Scientist: A tyrosine near the start of the target chain sits among side chains from both halves of an antibody Fv. The target is a DUF3447 domain-containing protein from Trichomonas vaginalis, possibly just one domain of it.

Target sequence: MSECLKIQEPDYDCMEYAIISHNIDFVTFLMNVYNIEIDLFYCGWFNNLESFLVYFDQTNDINKCFVDSAMFDTPSLLEYFLSHGANINEKDNNGRTALHIAVKIII

Starting Fv: VH: EVKLLESGPGLVQPSQTLSLTCTVSGFSLSYKEVSWVRQPPGKGLEWIAAIYPDGTTSYNSALKSRLSINRDTSKSQVFLKMNSLQTEDTAIYFCTRQRYDHGIDYWGPGTMVTVSS VL: DIQMTQSPPSLSASLGDKVTITCQASQDVYGYLAWYQQKPGKAPRQLIRYNNKLHLGTPSRFSGSGSGRDFSFSISNVASEDIASYYCLQFLSSSTFGAGTKLEIK

Here is the predicted structure of the unmutated complex.
């Protein structure tokens, strides 16, 4: 964990490492102190729902979180966002849908 | 610290096979895509091949019939073969790392390959 | 493969100018578009990682924008250290670079 801070400023690899290790305190530290965005795709890849929900709590970006939730095999998460105003064809700021994310991940 | 380092022969003759090795450190090949990009002298960048974390591969369609990319995850090495070299294959060859949502975020210094008789 | 049309092929600017480079994809790339700077004799480096998101350490005078097939890269307050070639990269499928734009200072 702290090895990422020893010599130089943390980078995106430090955040990924924090997500992989499920170290939520380090994830929130990197986000709040160094303004490193939580990488939602790696949250899904390493099954780190806690870090995913920290992102949502901090940003309240329903569209991005619904679209990126396609990376989880968690129907209740999808239902949660649908009940909060998302729809199946919701697009993020770049026009991605949950289907587009699923296609990118599969390859 | 993320590093990528290319190694290869430098000078090769036409019709021979190019073999390049990329040695990586600071990340696992099981979690990151590695790609090869080349640049002929004075010209633009050309993406040529990638190997993904799950071991599947993709190739530039114009070059696909001559290319093979492989890896040895235990040695942190990625290998590129290109058959039937021509003078037009003279270029700097870069090993690169790509991550989801960021594109290529790290580049090796590149290795020059000259195809000449 | 997805084709990328980058323009212009070259630019000449004065110090302090704002310059804009464009890339058009042959199909929607859903923001999977990055921008790179390459100085002579060096490997490229990433400036923009995903459409409009700066790579860590990229000065704020660099920006990206766009959607669908059409993307722009801008440098405000051009400085002498910005003399370089600039490339877009689509990374939705089998990555493709634009042809590049060479920036020179008058």
């Amino acid at each position: 964990m702290s090895e990422c801070l020893k010599i130089q400023e943390p980078d995106y690899d430090c955040m990924e490492y924090a997500i992989i290790s499920h170290n939520i305190d380090f994830v929130t530290f990197l986000m709040n102190v160094y303004n490193i965005e939580i990488d939602l795709f790696y949250c899904g890849w390493f099954n780190n729902l806690e870090s995913f929900l920290v992102y949502f709590d901090q940003t309240n970006d329903i569209n991005k979180c619904f679209v990126d939730s396609a990376m989880f095999d968690t129907p209740s998460l999808l239902e949660y966002f649908l009940s909060h105003g998302a729809n199946i064809n919701e697009k993020d700021n770049n026009g991605r849908t949950a289907l587009h994310i699923a296609v990118k991940i599969i390859i | 610290e993320v590093k990528l380092l290319e190694s290869g022969p430098g000078l090769v003759q036409p019709s021979q096979t190019l073999s390049l090795t990329c040695t990586v450190s600071g990340f696992s090949l099981s979690y990151k895509e590695v790609s090869w990009v080349r640049q002929p002298p004075g010209k633009g960048l050309e993406w040529i091949a990638a190997i993904y974390p799950d071991g599947t591969t993709s190739y530039n369609s114009a070059l696909k019939s001559r290319l093979s990319i492989n890896r040895d995850t235990s040695k942190s090495q990625v290998f590129l073969k290109m058959n039937s070299l021509q003078t037009e294959d003279t270029a700097i060859y870069f090993c690169t790392r790509q991550r989801y949502d960021h594109g290529i975020d790290y580049w090796g210094p590149g290795t020059m390959v000259t195809v000449s008789s | 493969d997805i084709q990328m049309t980058q323009s212009p092929p070259s630019l000449s600017a004065s110090l302090g100018d704002k310059v804009t480079i464009t890339c058009q994809a042959s199909q929607d790339v859903y923001g999977y578009l990055a921008w790179y700077q390459q100085k002579p004799g060096k490997a490229p480096r990433q400036l923009i990682r995903y459409n409009n998101k700066l790579h860590l350490g990229t000065p704020s005078r660099f920006s990206g924008s766009g959607s669908g097939r059409d993307f722009s890269f801008s440098i405000s307050n051009v400085a002498s250290e910005d003399i370089a070639s600039y490339y877009c990269l689509q990374f939705l499928s089998s990555s493709t670079f634009g042809a590049g734009t060479k920036l020179e200072i008058k």

Colleague: That is target Tyr12, numbering sequentially along each chain and not by an antibody scheme. The structures and binding changes are computed, not measured, and reflect a model's assessment of each mutant's interface. Each mutant is compared with the parent, the best design so far.

Scientist: Say what light Leu56Pro does to the interaction.

Colleague: It is predicted to loosen it greatly. Light Leu56, in CDR-L2, rests against target Asp11, Tyr12 and Ile36. The mutant has no reliable pose, so its contacts are unknown. Proline is shorter, lacks a backbone NH and constrains the loop, any of which could spoil the fit. Leucine stays.

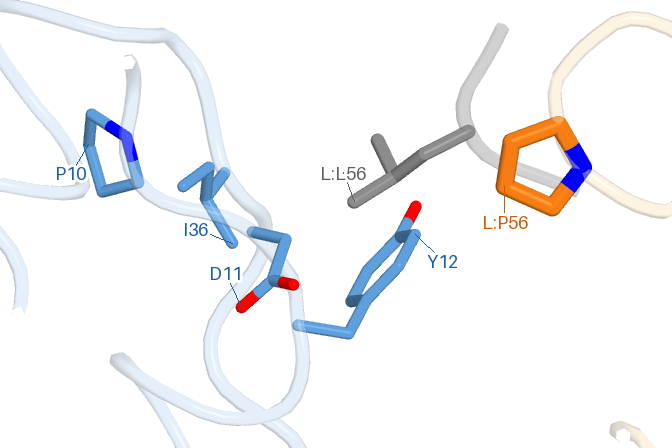
Light Leu56Pro near target Asp11, Tyr12 and Ile36, with the old side chain gray, the new one orange and target residues blue. The close-ups each come from a single predicted structure, whose polar contacts are dashed; the description keeps to bonds found in a majority of the models.

Scientist: How does heavy Asp101Pro compare with the parent?

Colleague: Its predicted affinity falls short. Heavy Asp101, in CDR-H3, forms a salt bridge with target Arg96, though it also lies near the like-charged target Asp39. The model cannot place this mutant confidently. Losing the carboxylate or stiffening the loop may outweigh any relief from repulsion, and aspartate is kept.

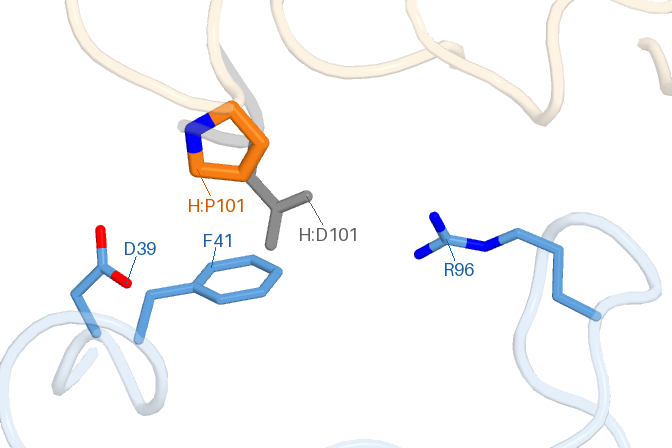
Heavy Asp101Pro with target Asp39, Phe41 and Arg96.

Scientist: So if I introduce light Gly31Ile, does binding go down?

Colleague: Yes, it is predicted to drop. Light Gly31, in CDR-L1, only grazes target Asn94, and the mutant's pose is too uncertain to read. A branched side chain might crowd the loop or forbid a backbone shape that glycine allows. Glycine remains.

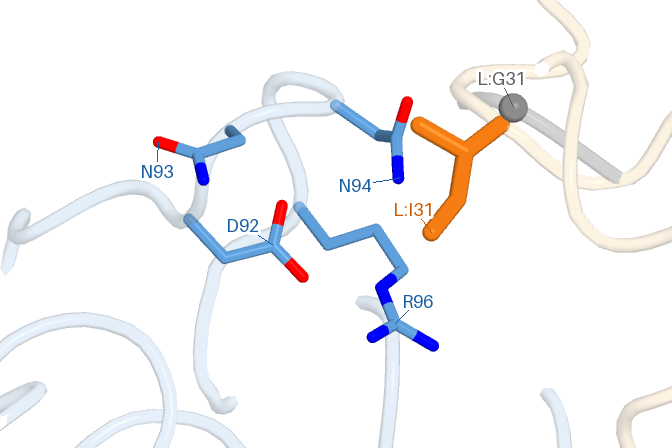
Light Gly31Ile laid onto the parent's pose, with target Asp92, Asn93, Asn94 and Arg96.

Scientist: What does light Tyr30Gln do?

Colleague: It tightens the modelled interaction. The tyrosine, also in CDR-L1, lies against target Arg96 and His100 and hydrogen bonds to the latter. With glutamine the pose shifts, and the residue instead hydrogen bonds to target Glu90 and the backbone of target Lys91, against which it also packs. A flexible amide plausibly suits this polar loop.

Elsewhere, heavy Lys32 gains a hydrogen bond to target Tyr42, heavy Tyr100 gains bonds to target Asp68 and the Asn93 backbone, and heavy Asp105 escapes the like charge of target Asp13. Light Tyr32 leaves target Lys104, and light Tyr50 loses its bond to target Asn94. The benefit may come from the whole rearrangement. This mutant becomes the parent.

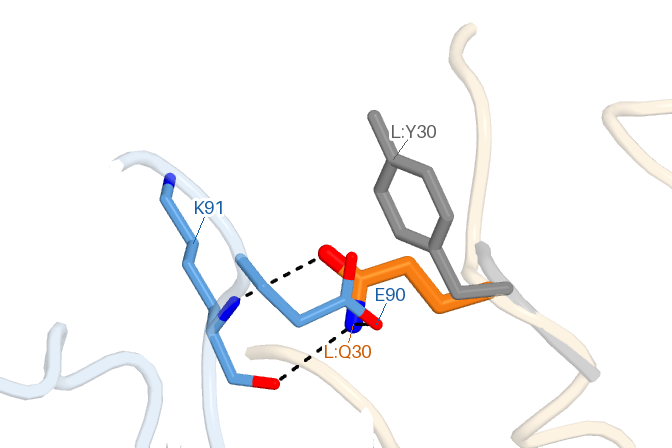
Light Tyr30Gln with target Glu90 and Lys91, the old binder laid onto the new pose.

Scientist: Where does heavy Tyr31Arg stand against that parent?

Colleague: It outperforms it in the predictions. The tyrosine, in CDR-H1, packs against target Trp45 and Phe46, and its backbone hydrogen bonds to target Tyr42. Arginine keeps the backbone bond and the Trp45 contact but gives up Phe46. No new contact explains the gain, although arginine often lies favorably against tryptophan, and positive charge may suit the acidic surface nearby. The replacement is carried forward.

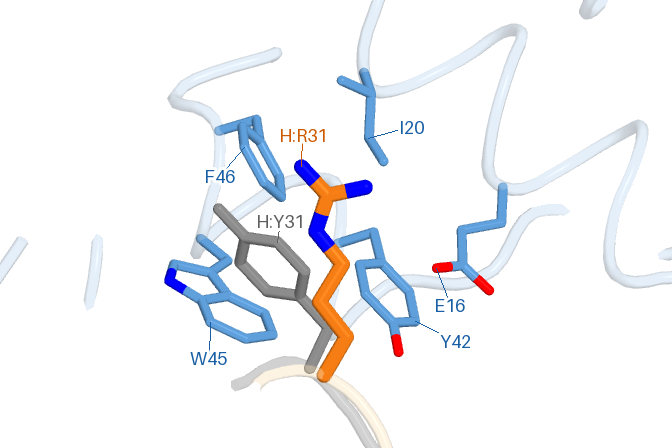
Heavy Tyr31Arg with target Glu16, Ile20, Tyr42, Trp45 and Phe46.

Scientist: If I introduce heavy Lys32Met next door, does binding go down?

Colleague: Yes, computed binding drops. The lysine makes a salt bridge with target Glu16 and a hydrogen bond to target Tyr42. Methionine has similar length but no charged tip, and merely brushes those two and target Asp13. Heavy Arg31 picks up a salt bridge with Glu16, apparently without making up the loss. Lysine stays.

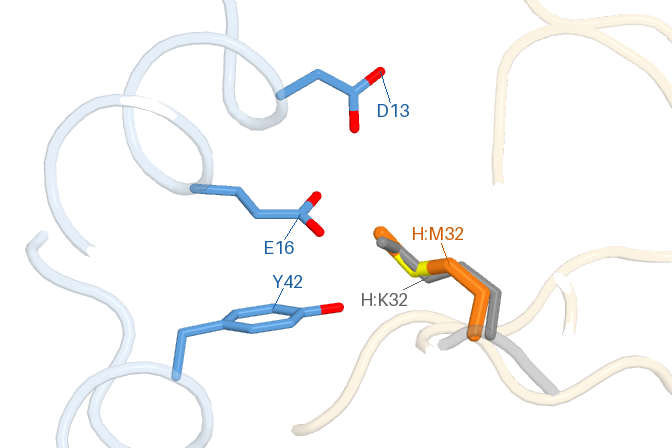
Heavy Lys32Met with target Asp13, Glu16 and Tyr42.

Scientist: Say what heavy Asp101Lys does.

Colleague: It loosens the predicted interaction sharply. In the current pose, the aspartate pairs with target Lys64 and hydrogen bonds through its backbone to target Asn93, while sitting near the like-charged target Asp68. No trustworthy pose emerges for the mutant, but lysine would probably repel Lys64. Both proline and lysine remove a carboxylate that has a positive partner, which suggests the acid is worth its awkward neighbor. It is retained.

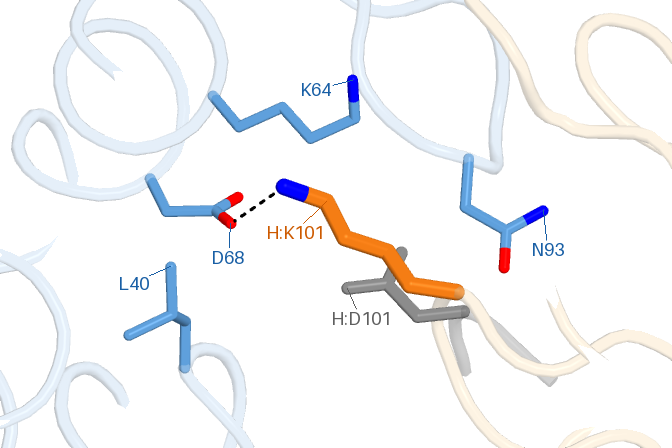
Heavy Asp101Lys with target Leu40, Lys64, Asp68 and Asn93.

Scientist: How does light Arg49Ser compare in affinity?

Colleague: It is predicted to fall far short of the parent. Although it is a framework residue, light Arg49 packs against target Tyr12, hydrogen bonds to it and forms a salt bridge with target Glu37. The mutant's placement is uncertain, but serine presumably lacks the reach and charge to serve both partners. Arginine stays.

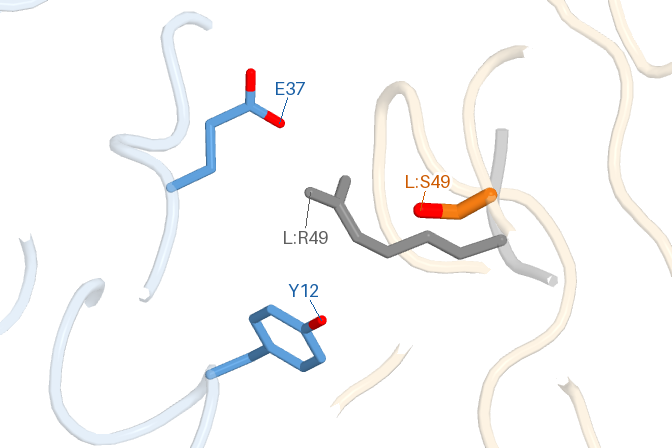
Light Arg49Ser with target Tyr12 and Glu37.

Scientist: And with light Leu56Ile, does binding go down?

Colleague: No, it is expected to hold steady. Isoleucine covers the same target residues as leucine: Asp11, Tyr12 and Ile36. Backbone hydrogen bonds to Tyr12 appear from this position and from light Leu54, with no clear benefit. Taken with the proline result, this suggests the position accepts a leucine-sized aliphatic side chain on an ordinary backbone. The parent keeps leucine.

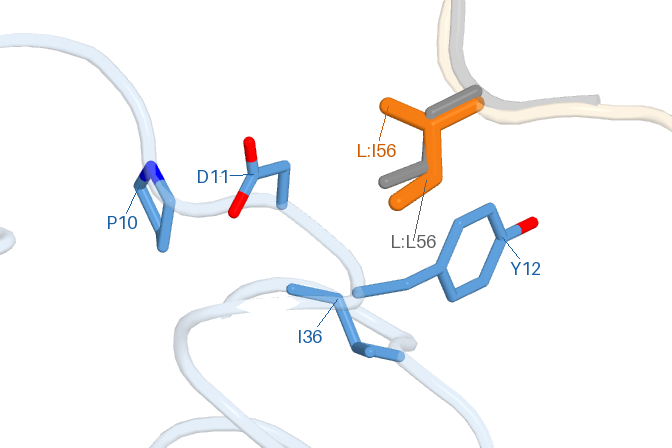
Light Leu56Ile with target Pro10, Asp11, Tyr12 and Ile36.

Scientist: What does light Tyr32Thr do to the interaction?

Colleague: It loosens it markedly in the model. This CDR-L1 tyrosine hydrogen bonds to target Lys64 and packs against target Asn93, whereas threonine hardly reaches Asn93. Heavy Asp101 and light Phe91 also lose their backbone bonds to Asn93, though Asp101 forms another hydrogen bond with it. A hydroxyl on a short side chain seems unable to substitute for one at the end of a ring, so tyrosine remains.

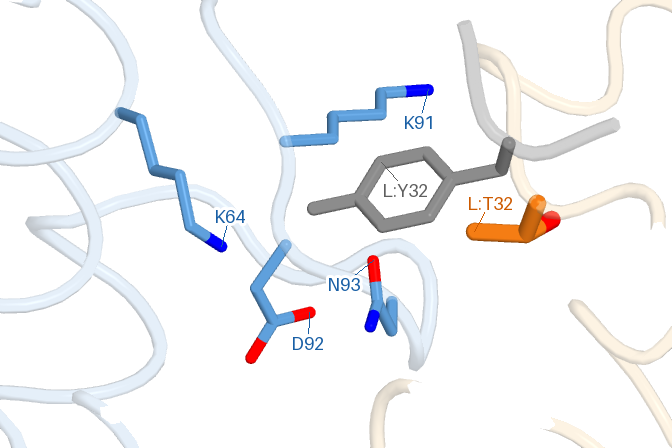
Light Tyr32Thr with target Lys64, Lys91, Asp92 and Asn93.

Scientist: How does light Asn51Gly measure up?

Colleague: It closely matches the parent's predicted affinity. This CDR-L2 asparagine hydrogen bonds to target Asn94 in the starting design, but has no lasting target contact in the current pose. Neither does glycine, so there is probably little to lose. The replacement is not adopted.

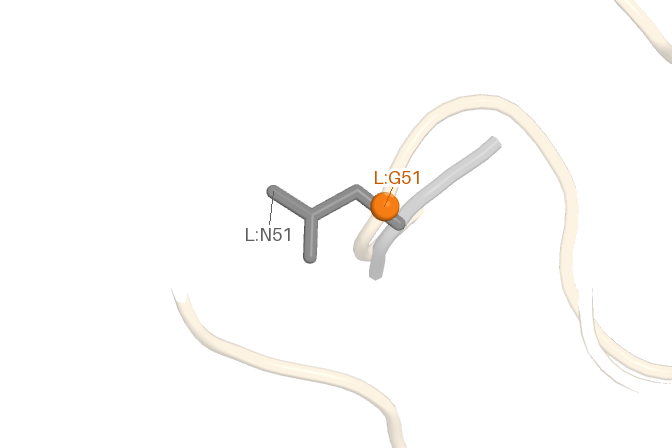
Light Asn51Gly, with no target residue close enough to be drawn.

Scientist: So if I introduce heavy Gln98Asn, does binding go down?

Colleague: No, it is predicted to go up substantially. Neither residue makes a steady contact with the target from this CDR-H3 position, so direct contacts do not explain it. Elsewhere, heavy Arg31 now packs against target Ile20, heavy Tyr100 hydrogen bonds to target Asp92, and light Tyr32 bonds to the backbone of target Lys91. The amide, one carbon shorter, may let the loop and its neighbors settle more snugly. This is the new parent.

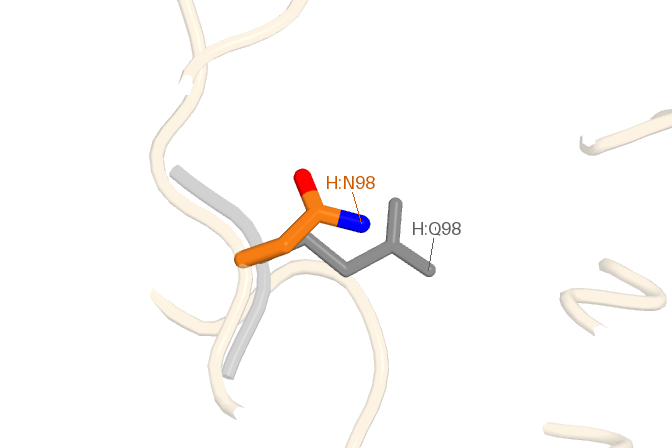
Heavy Gln98Asn, with no target residue near enough to be shown.

Scientist: Say what heavy Tyr100Phe does.

Colleague: It greatly loosens the predicted interaction. The CDR-H3 tyrosine packs against target Phe41 and Asn93, and hydrogen bonds to target Asp92 and the Asn93 backbone. Phenylalanine keeps Phe41, but loses those bonds and meets target Lys104 as the pose shifts. Heavy Arg31 loses target Tyr42 and Trp45, and heavy Asp101 loses its salt bridge with target Lys64.

Several starting contacts return: heavy Tyr106 bonds to target Asp11, the residue at light position 30 meets target His100, and heavy Asp105 again lies near target Asp13. Since only a hydroxyl is removed, that group appears to help hold the parent's pose. Tyrosine stays.

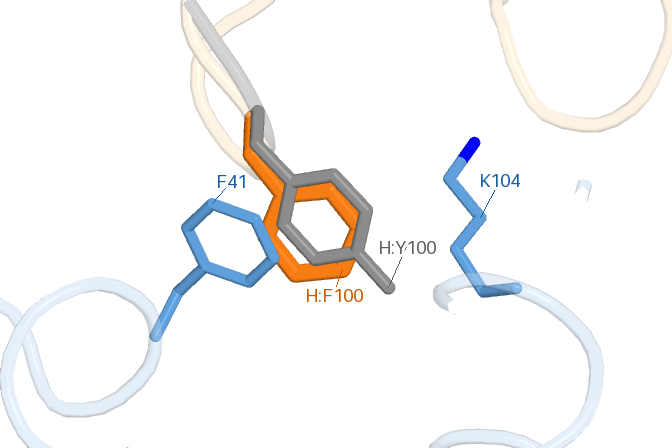
Heavy Tyr100Phe with target Phe41 and Lys104, the old binder laid onto the new pose.

Scientist: How does light Tyr32Asn compare with the parent?

Colleague: Its computed affinity is far lower. The tyrosine now packs against target Asp92 and Asn93, and hydrogen bonds to target Lys64 and the backbones of target Lys91 and Asn93. Asparagine just skims Asn93. Heavy Tyr100 trades target Asp92 for Asp68, heavy Arg31 leaves target Ile20, and light Ser93 loses its backbone bond to target Asn93. As with threonine, polarity seems insufficient without the ring's reach and surface. Tyrosine is kept.

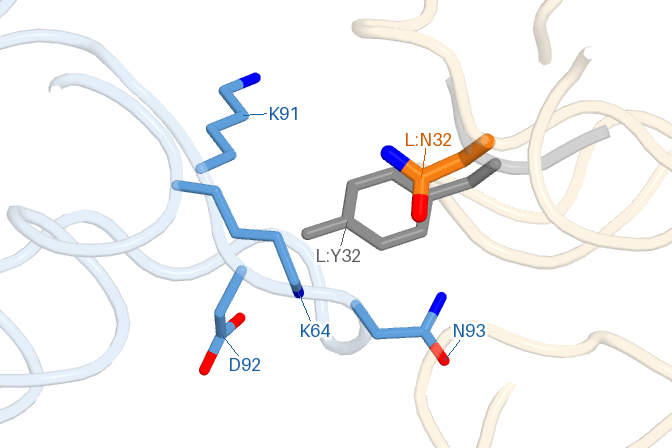
Light Tyr32Asn with target Lys64, Lys91, Asp92 and Asn93.

Scientist: If I introduce heavy Thr56Ser, does binding go down?

Colleague: No, it holds steady in the predictions. Neither side chain engages the target consistently from this CDR-H2 position, so the methyl group probably matters little. Heavy Arg99 adds some packing against target Asp13, without a notable effect. Threonine remains.

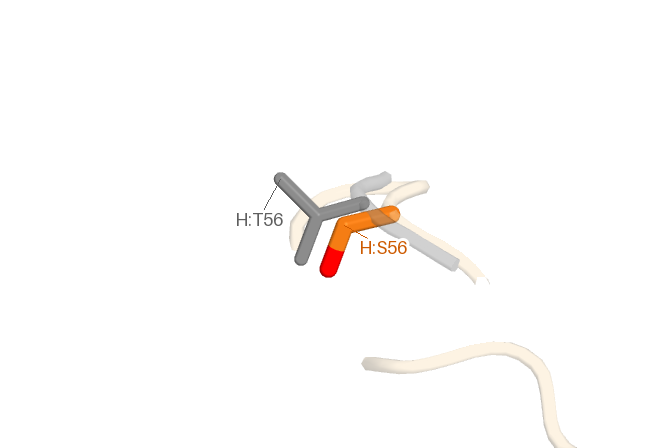
Heavy Thr56Ser, with no target residue within drawing range.

Scientist: Which design is best overall?

Colleague: The one carrying light Tyr30Gln, heavy Tyr31Arg and heavy Gln98Asn. It is predicted to bind far better than the starting design, with a confidently modelled interface.

Final Fv: VH: EVKLLESGPGLVQPSQTLSLTCTVSGFSLSRKEVSWVRQPPGKGLEWIAAIYPDGTTSYNSALKSRLSINRDTSKSQVFLKMNSLQTEDTAIYFCTRNRYDHGIDYWGPGTMVTVSS VL: DIQMTQSPPSLSASLGDKVTITCQASQDVQGYLAWYQQKPGKAPRQLIRYNNKLHLGTPSRFSGSGSGRDFSFSISNVASEDIASYYCLQFLSSSTFGAGTKLEIK

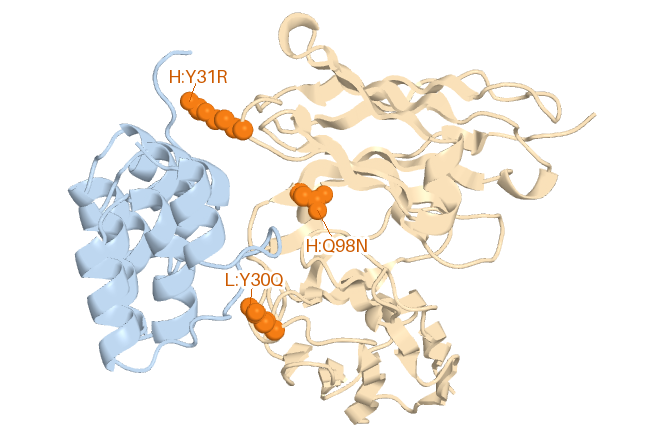
The whole final complex, with the target pale blue, the binder pale orange and side chains that differ from the start as orange spheres.

Scientist: What does this target want from a binder?

Colleague: The predictions favor enclosing target Tyr12, with arginine at light 49 also reaching target Glu37, and leucine or isoleucine at light 56. They favor positive charge along the acidic helix, where heavy Lys32 pairs with target Glu16. Heavy Arg97 and Arg99 both pair with target Asp13, though neither is varied here. Arginine is also preferred at heavy 31, beside target Trp45.

Around target Lys64 and the loop from target Glu90 to Asn93, they favor tyrosines at heavy 100 and light 32, glutamine at light 30 and aspartate at heavy 101, supported indirectly by asparagine at heavy 98. They disfavor proline at light 56 or heavy 101, isoleucine at light 31, removing or reversing the paired charges, shrinking light Tyr32 and stripping the hydroxyl from heavy Tyr100.